The target was a bacterial two-component system response regulator, possibly a single domain of the full protein. Its site consisted of an exposed β-strand, the helices on either side of it and the adjoining loops.

Target sequence: MTQALKILLIDDEIDFVETTGKRLLRRGYLAKTALTCAEGLEIINSGWPDVVVLDVMLPDRDGMDCLREIKEKWPTLPVILLTGHASMETGLHGLEAGASDYCLKPIDLETLVEKIAIAHRERQVTGA

Starting minibinder, 92 residues: MSAAEQAAELLRLRLAAQQSPGFEVEEGEVLSVPRESAGRLDAIVERGEGEAVIISLRKRRDGTYVVQAELRPKRGPREPLLRARYRARRLQ

Backbone model:
């Protein structure tokens, strides 16, 4: 079975989402992008994504608040947090709020794909 | 102990030093050593001139954490010298 995982990138950096989206497509994923939390939530509400990759810094609202809303409404949807400045403290807060993973930008594609696969696999074992 | 194992221990110690909230970083495993970095590892280990960069943090079901980190040189190109994975837990 060659079903492509559907990845939603929520990040306001246009160059990042375009580049990452193209690279994900080359690796056999489907990708959609949202530049704001509100746009991302509409796509999530449609039921489309299997995994969300969420930037902590968004223009319309706090990315942590966005994460909390996603996990409140869709508790089994995995969310990977991306940050431009990684620290243990902020990472622990994100994981406590329900993120599957917390990663530093720029993230290499191999690392991101590994984390997507883990997050998706763990959803199927525990949350399915 | 190989140069990669010594570099991973240096990275572990630097991660522990960065963490003020009482976090214990346990022994880990080397994930990769870029081919171009192998010759530089001995120098980094000997002189202690690498920086620890956290690249991801994930919570395990048992309440511990997986930390992926890179050892990067303090000087020169900022490419990773070594990537390793550690288990960590919060101290009370």
């Amino acid at each position: 079975m060659t079903q492509a995982l559907k990845i939603l990138l929520i990040d306001d950096e246009i160059d990042f989402v375009e580049t990452t989206g193209k690279r994900l497509l080359r690796r056999g994923y489907l990708a959609k992008t949202a530049l704001t939390c509100a746009e991302g939530l509409e796509i999530i509400n449609s039921g489309w994504p299997d995994v969300v990759v969420l930037d902590v810094m968004l223009p319309d609202r706090d990315g942590m608040d966005c994460l909390r809303e996603i996990k409140e409404k869709w508790p089994t949807l995995p969310v990977i947090l991306l940050t431009g400045h990684a620290s243990m403290e902020t990472g622990l807060h994100g994981l406590e709020a329900g993120a599957s993973d917390y990663c530093l930008k720029p993230i290499d594609l191999e690392t991101l794909v590994e984390k997507i696969a883990i997050a998706h696999r763990e959803r199927q074992v525990t949350g399915a | 102990m190989s140069a990669a194992e010594q570099a991973a221990e240096l990275l572990r110690l630097r991660l522990a030093a960065q963490q003020s909230p009482g976090f214990e970083v346990e022994e880990g495993e080397v994930l990769s050593v870029p081919r171009e970095s192998a010759g530089r590892l001995d120098a980094i280990v000997e002189r202690g001139e690498g920086e620890a960069v956290i690249i991801s943090l994930r919570k395990r079901r048992d309440g511990t954490y997986v930390v992926q980190a890179e050892l990067r040189p303090k000087r020169g190109p900022r490419e990773p010298l070594l990537r390793a994975r550690y288990r960590a837990r919060r101290l009370q």

All structures and binding outcomes described here were predicted, with no affinity measurements behind them.

In the starting complex, the binder's third strand lay alongside target strand D101 to L104, joined to it by backbone hydrogen bonds. On one flank, a target helix presented M88, G91, L92 and L95; on the other, a second helix presented K115, I118 and E122. Each trial mutated the best design so far, initially the starting design, and was judged against it.

Trial 1 was Q19->K/L57->T. The binder's loop residue Q19 had touched target M88, while L57, on the third strand, lay against target M88, G91, L92, L95 and Y102 and shared a backbone hydrogen bond with Y102. The predicted effect was a far looser hold on the target. No reliable placement of the binder emerged. Threonine was probably too short and polar for that hydrophobic patch, although the lysine may also have contributed.

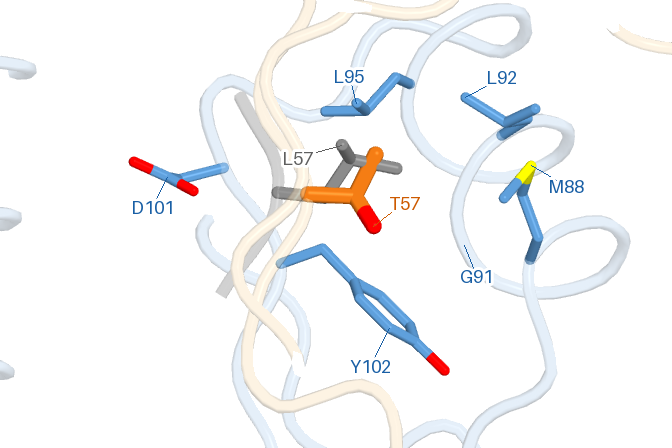
L57->T beside target M88, G91, L92, L95 and Y102, with the old side chain gray, the new one orange and target residues blue. These views use one predicted model apiece and draw its polar contacts as dashes; some don't hold up in repeat predictions, and the text doesn't count them.

Trial 2, I54->L/R83->N, altered a third-strand residue resting on target M88 and a fifth-strand arginine that formed a salt bridge with target D108. With these mutations, the modelled association seemed to deteriorate sharply. The binder's position became uncertain. Asparagine could not supply the arginine's charge, which was one possible cause, but the two mutations were not separated.

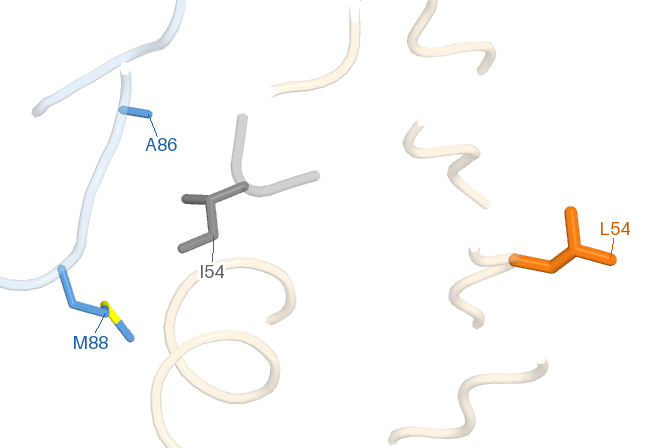
I54->L near target A86 and M88, with the variant laid onto the earlier design's pose.

Trial 3, L57->H/R58->N, replaced the leucine on the hydrophobic patch and its strand neighbor, which touched target D101 and paired with target E122. By the model's reckoning, this variant was a much weaker binder than the best design so far. It had no dependable binding geometry. A polar ring among nonpolar side chains and the loss of a salt bridge were both plausible costs.

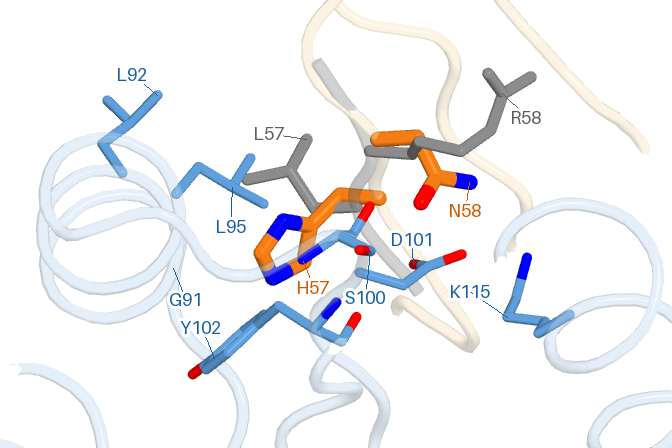
L57->H/R58->N near target L92, L95, D101 and Y102, with the variant superimposed on the earlier design's pose.

Trial 4 made S56->E/L57->H on the third strand. S56 had contacted target C103 and hydrogen-bonded to target K115, while L57 faced the hydrophobic patch. In the presence of these mutations, predicted binding appeared greatly diminished. The new contacts could not be established. Any attraction between the glutamate and target K115 presumably failed to offset the added bulk or the loss of leucine.

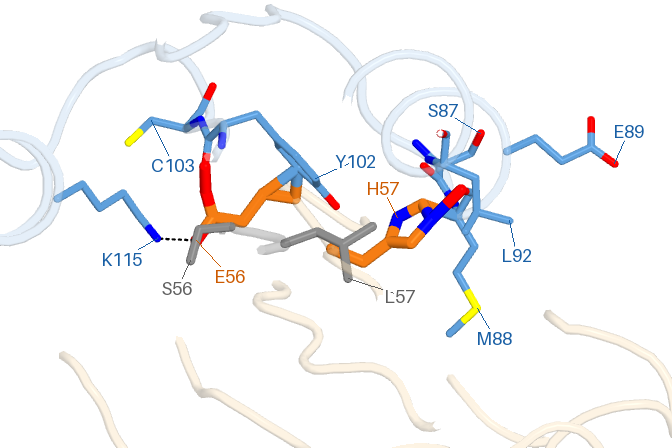
S56->E/L57->H with target M88, L92, Y102, C103 and K115.

Trial 5 was I55->R/L81->S. On the third strand, I55 had made a backbone hydrogen bond with target L104; L81, on the fifth, had no consistent target contact. The computed effect on the binder's hold was to loosen it. No trustworthy complex was obtained, so contacts did not explain the result. Serine may have removed packing within the binder itself.

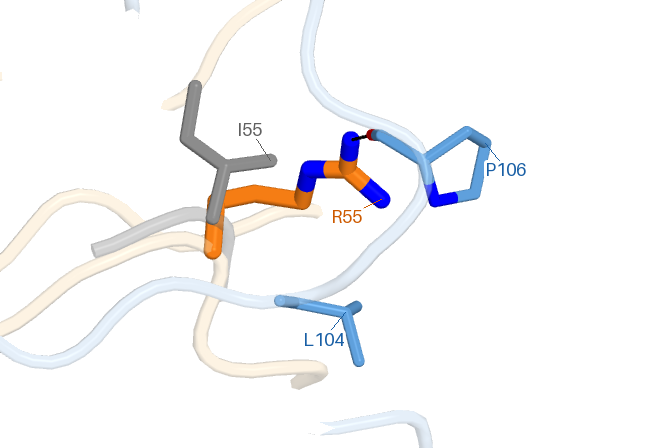
I55->R beside target L104 and P106.

Trial 6, I54->W/R58->Y, put aromatic rings in place of the isoleucine on target M88 and the arginine that met target D101 and E122. With this pair, the predicted association seemed to deteriorate severely. The binder found no well-defined position. Tryptophan may have crowded the interface, and tyrosine offered no positive charge to the acidic residues.

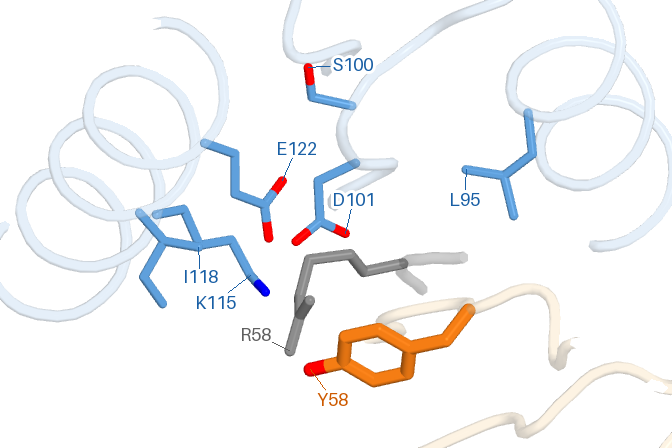
R58->Y among target D101, K115, I118 and E122.

Trial 7, I54->Q/R85->K, changed the same isoleucine over target M88, along with a fifth-strand arginine that only grazed target E114. The model rated this variant a far weaker binder than the best design so far. Its placement was unresolved. Since lysine preserved the charge at a marginal contact, the polar glutamine beside the target's methionine was the likelier cause.

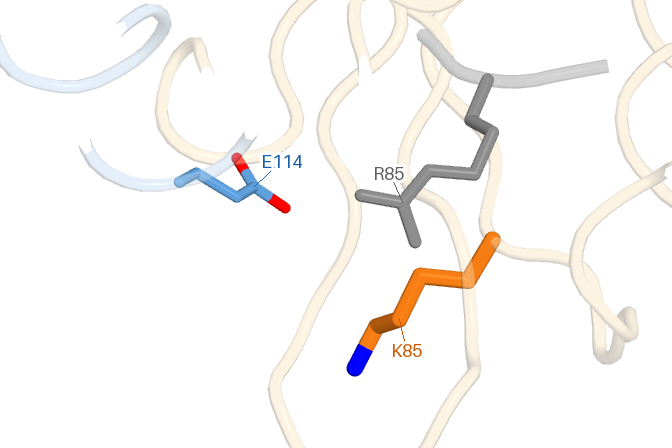
R85->K near target E114, with the variant laid onto the earlier design's pose.

Trial 8, L57->Y/R58->Y, substituted both the leucine on the hydrophobic patch and the arginine paired with target E122. In the presence of the two tyrosines, computed binding appeared much diminished. No convincing arrangement of the partners resulted. Excess bulk at binder position 57, lost charge at 58, or both could have been responsible.

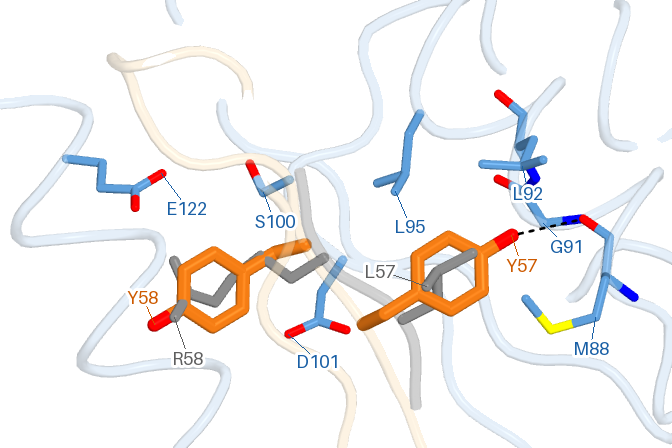
L57->Y/R58->Y with target M88, L92, L95, D101 and E122.

Trial 9 was I55->R/R90->K. I55 had met target L104 through its backbone, and R90, on the binder's fifth strand, had formed a salt bridge with target E96. The predicted effect was a tighter hold, and both mutations were carried forward. R55 kept the backbone bond, packed against target L104 and hydrogen-bonded to the backbone of target P106. Binder K90 retained the salt bridge, and I54 gained contact with target S87. Arginine's long aliphatic stem and hydrogen-donating tip probably suited this end of the strand. Because trial 5 contained the same arginine, suspicion for that loss fell on L81->S, though R90->K may also have helped here.

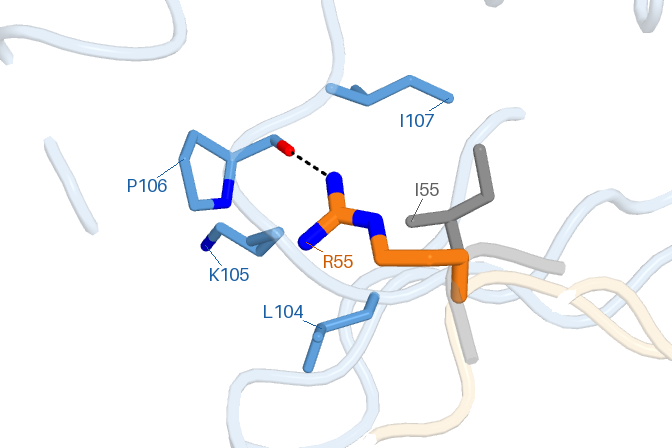
I55->R beside target L104, K105, P106 and I107.

Trial 10 made I54->K/L57->M, where I54 now touched target A86, S87 and M88 and L57 still covered the hydrophobic patch. With these mutations, the modelled association seemed to deteriorate greatly. The complex was too uncertain for contacts to be assigned. Partly burying a lysine was probably costly, and flexible methionine may have fitted less well than leucine.

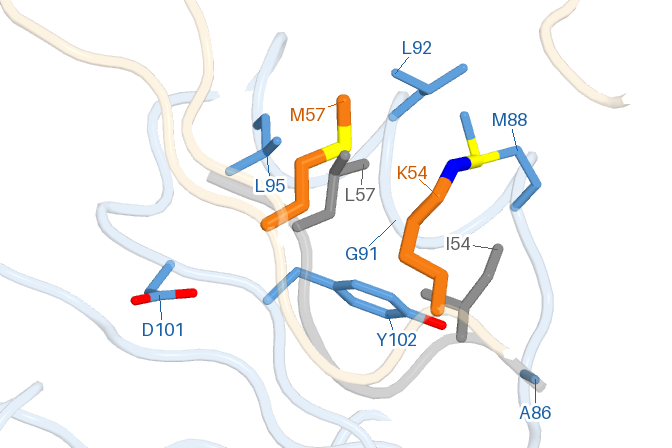
I54->K/L57->M with target A86, M88, L92, L95 and Y102.

Trial 11, F23->V/R58->V, shortened a first-strand residue lying on target L92 and the arginine lying on target D101. By the model's reckoning, the variant bound about as well as the best design so far, which was retained. V23 only brushed L92, while V58 still touched D101. The salt bridge to target E122 was already absent from the parent's model, which may explain why losing the arginine cost little.

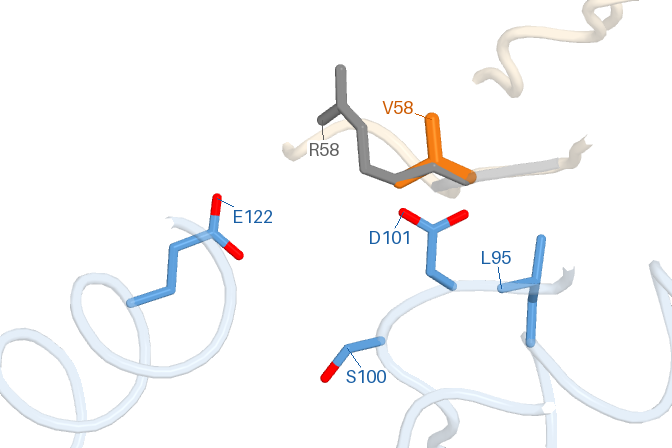
R58->V near target L95, S100, D101 and E122.

Trial 12, I54->L/Q68->E, changed the isoleucine against target A86, S87 and M88 and a fourth-strand glutamine with no persistent target contact. In their presence, predicted binding appeared enhanced, and both mutations were kept. L54 touched A86 and S87, and E68 formed a salt bridge with target K115. The new charge pair was the most evident explanation, though it was not tested alone. Leucine was evidently acceptable at position 54 here, suggesting that the loss in trial 2 owed more to R83->N or to the earlier background.

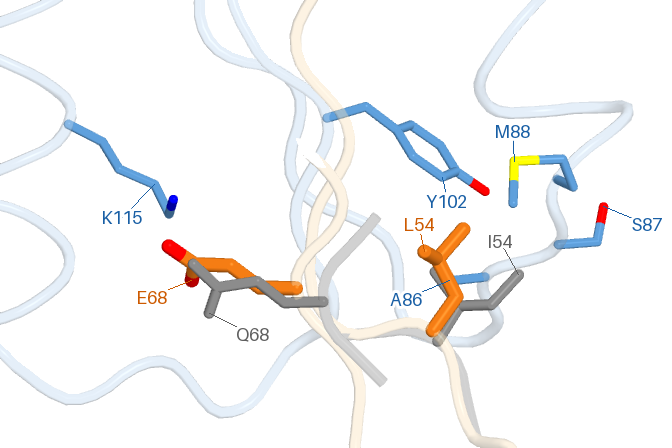
I54->L/Q68->E with target A86, S87, M88, Y102 and K115.

Trial 13, L57->V/E68->Q, shortened the leucine on the hydrophobic patch and neutralized the partner of target K115. The computed effect was a looser hold. V57 preserved the backbone bond and still touched target G91, L95 and Y102, but no longer reached M88 or L92; Q68 made no lasting contact. Reduced packing and the missing salt bridge probably shared the cost.

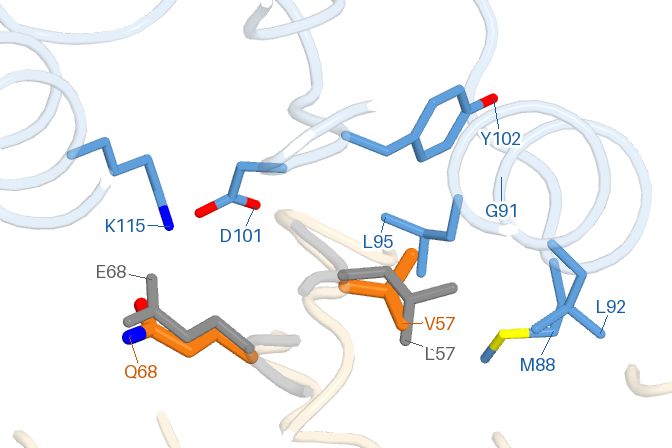
L57->V/E68->Q with target M88, G91, L92, L95, Y102 and K115.

Trial 14, Q19->F/S20->P, fell in the loop after the binder's first helix. At this stage Q19 had no regular target contact, and S20 only skimmed target E89 and L92. With these mutations, the predicted association seemed to improve, and the variant became the best design so far. F19 settled on target M88 and P20 on L92. Binder L15 and Q18 also closed onto M88, while L54 lost contact with target S87. The phenyl ring probably helped bury the methionine, and proline may have stiffened the loop while adding nonpolar surface.

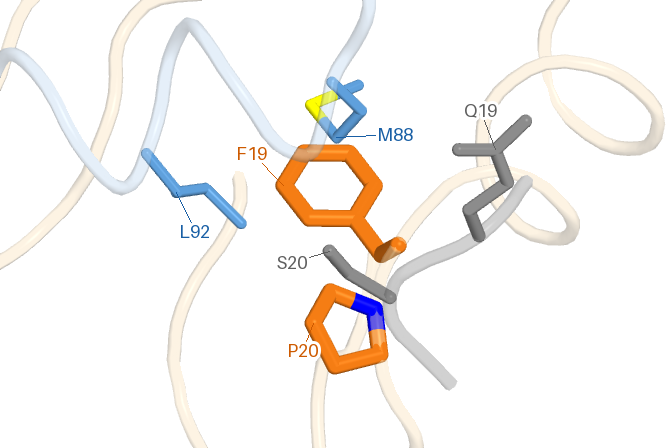
Q19->F/S20->P beside target M88 and L92, with the old binder laid onto the new pose.

Trial 15, R55->V/L57->Y, replaced the arginine that engaged target L104 and P106 and the leucine on the hydrophobic patch. The model judged this variant a much weaker binder than the best design so far. V55 kept only the backbone bond to L104. Y57 touched the same residues as leucine had, but binder L15 lost target M88 and F23 lost target L92. The larger ring may have displaced its neighbors, compounding the loss of the arginine's side-chain contacts.

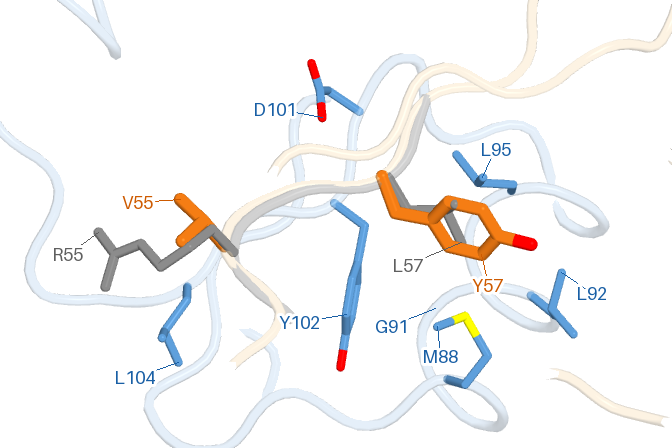
R55->V/L57->Y with target M88, L92, L95, Y102 and L104.

Trial 16 was R55->N/R58->E. R55 had reached target L104 and P106, and R58, in this background, touched target D101 and I118 and paired with E122. In the presence of these mutations, modelled binding appeared diminished. N55 retained only its backbone bond, and E58 placed a negative charge near D101 and E122. Binder S56 lost its hydrogen bond to target K115, although K59 gained contact with target L95. Charge repulsion and the shorter reach at position 55 were both likely penalties.

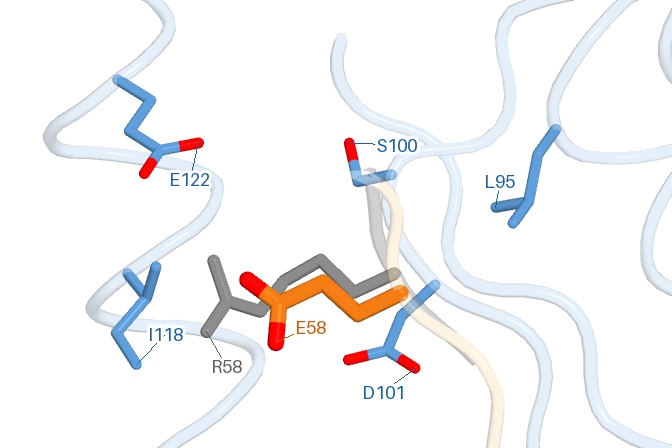
R58->E near target D101, I118 and E122.

Trial 17, L54->I/L57->V, introduced β-branched residues where L54 had touched target A86, M88 and Y102 and L57 had spanned the hydrophobic patch. The predicted effect on the binder's hold was a loosening. I54 contacted target S87 and M88, and V57 no longer reached G91 or L92. Binder V67 gained contact with target M88, but L15 and Q18 lost theirs. As in trial 13, valine seemed too short to cover the patch, though it was again not the only mutation.

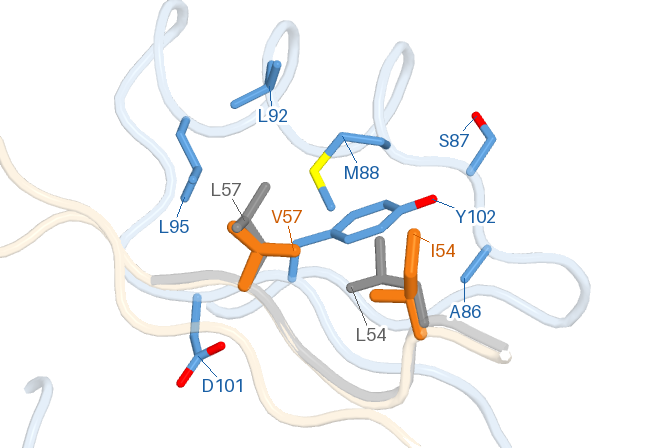
L54->I/L57->V with target A86, S87, M88, L92, L95 and Y102.

Trial 18, L15->M/R61->H, changed a first-helix leucine resting on target M88 and a loop arginine at the fringe of target E122. With this pair, the computed association seemed to hold, and neither mutation was adopted. M15 made only glancing contact with M88, whereas H61 lay against E122. These peripheral changes may have been unimportant or may have offset each other.

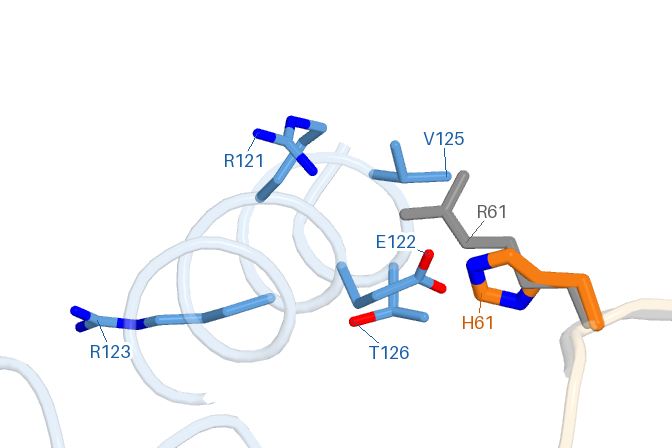
R61->H near target R121, E122, R123, V125 and T126.

The best design overall was that of trial 14, carrying Q19->F/S20->P/I54->L/I55->R/Q68->E/R90->K. It was predicted to bind far better than the start, and its interface was modelled with confidence.

Final sequence: MSAAEQAAELLRLRLAAQFPPGFEVEEGEVLSVPRESAGRLDAIVERGEGEAVLRSLRKRRDGTYVVEAELRPKRGPREPLLRARYRARKLQ

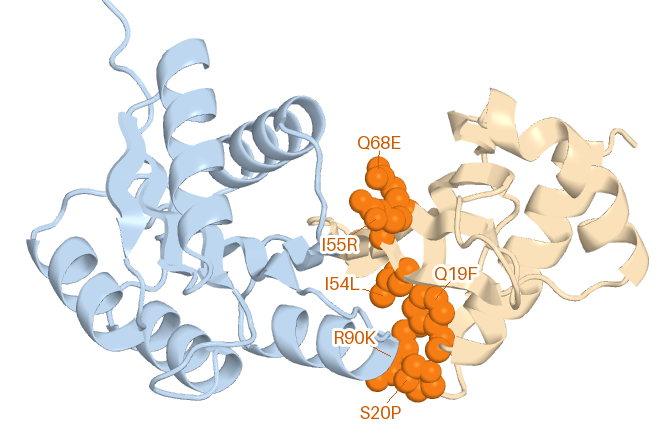
The whole final complex, with the target pale blue, the binder pale orange and the side chains that differ from the start as orange spheres.

The predictions favored a binder strand paired with the target's own, through backbone hydrogen bonds from binder positions 55 and 57 to target L104 and Y102. On the hydrophobic flank, they favored leucine at 57, covering target M88, G91, L92, L95 and Y102, and a medium-sized aliphatic residue at 54. Binder F19 and P20, supported by L15, Q18, F23 and Y65, extended that cover over the target helix.

On the polar flank, the preferred arrangement had arginine at binder position 55 reaching the backbone of target P106, with serine at 56 and glutamate at 68 engaging target K115. Arginine at 58 complemented target D101 and E122, although valine was tolerated in one background.

The predictions argued against shorter, polar or aromatic residues at 57, where even methionine appeared only in a much poorer variant. They also disfavored bulky, polar or charged residues at 54, an acid at 58, shortening R55 and neutralizing E68, and they suggested caution with binder L81 and R83. Since every trial changed two residues, these preferences remained inferences from paired mutations.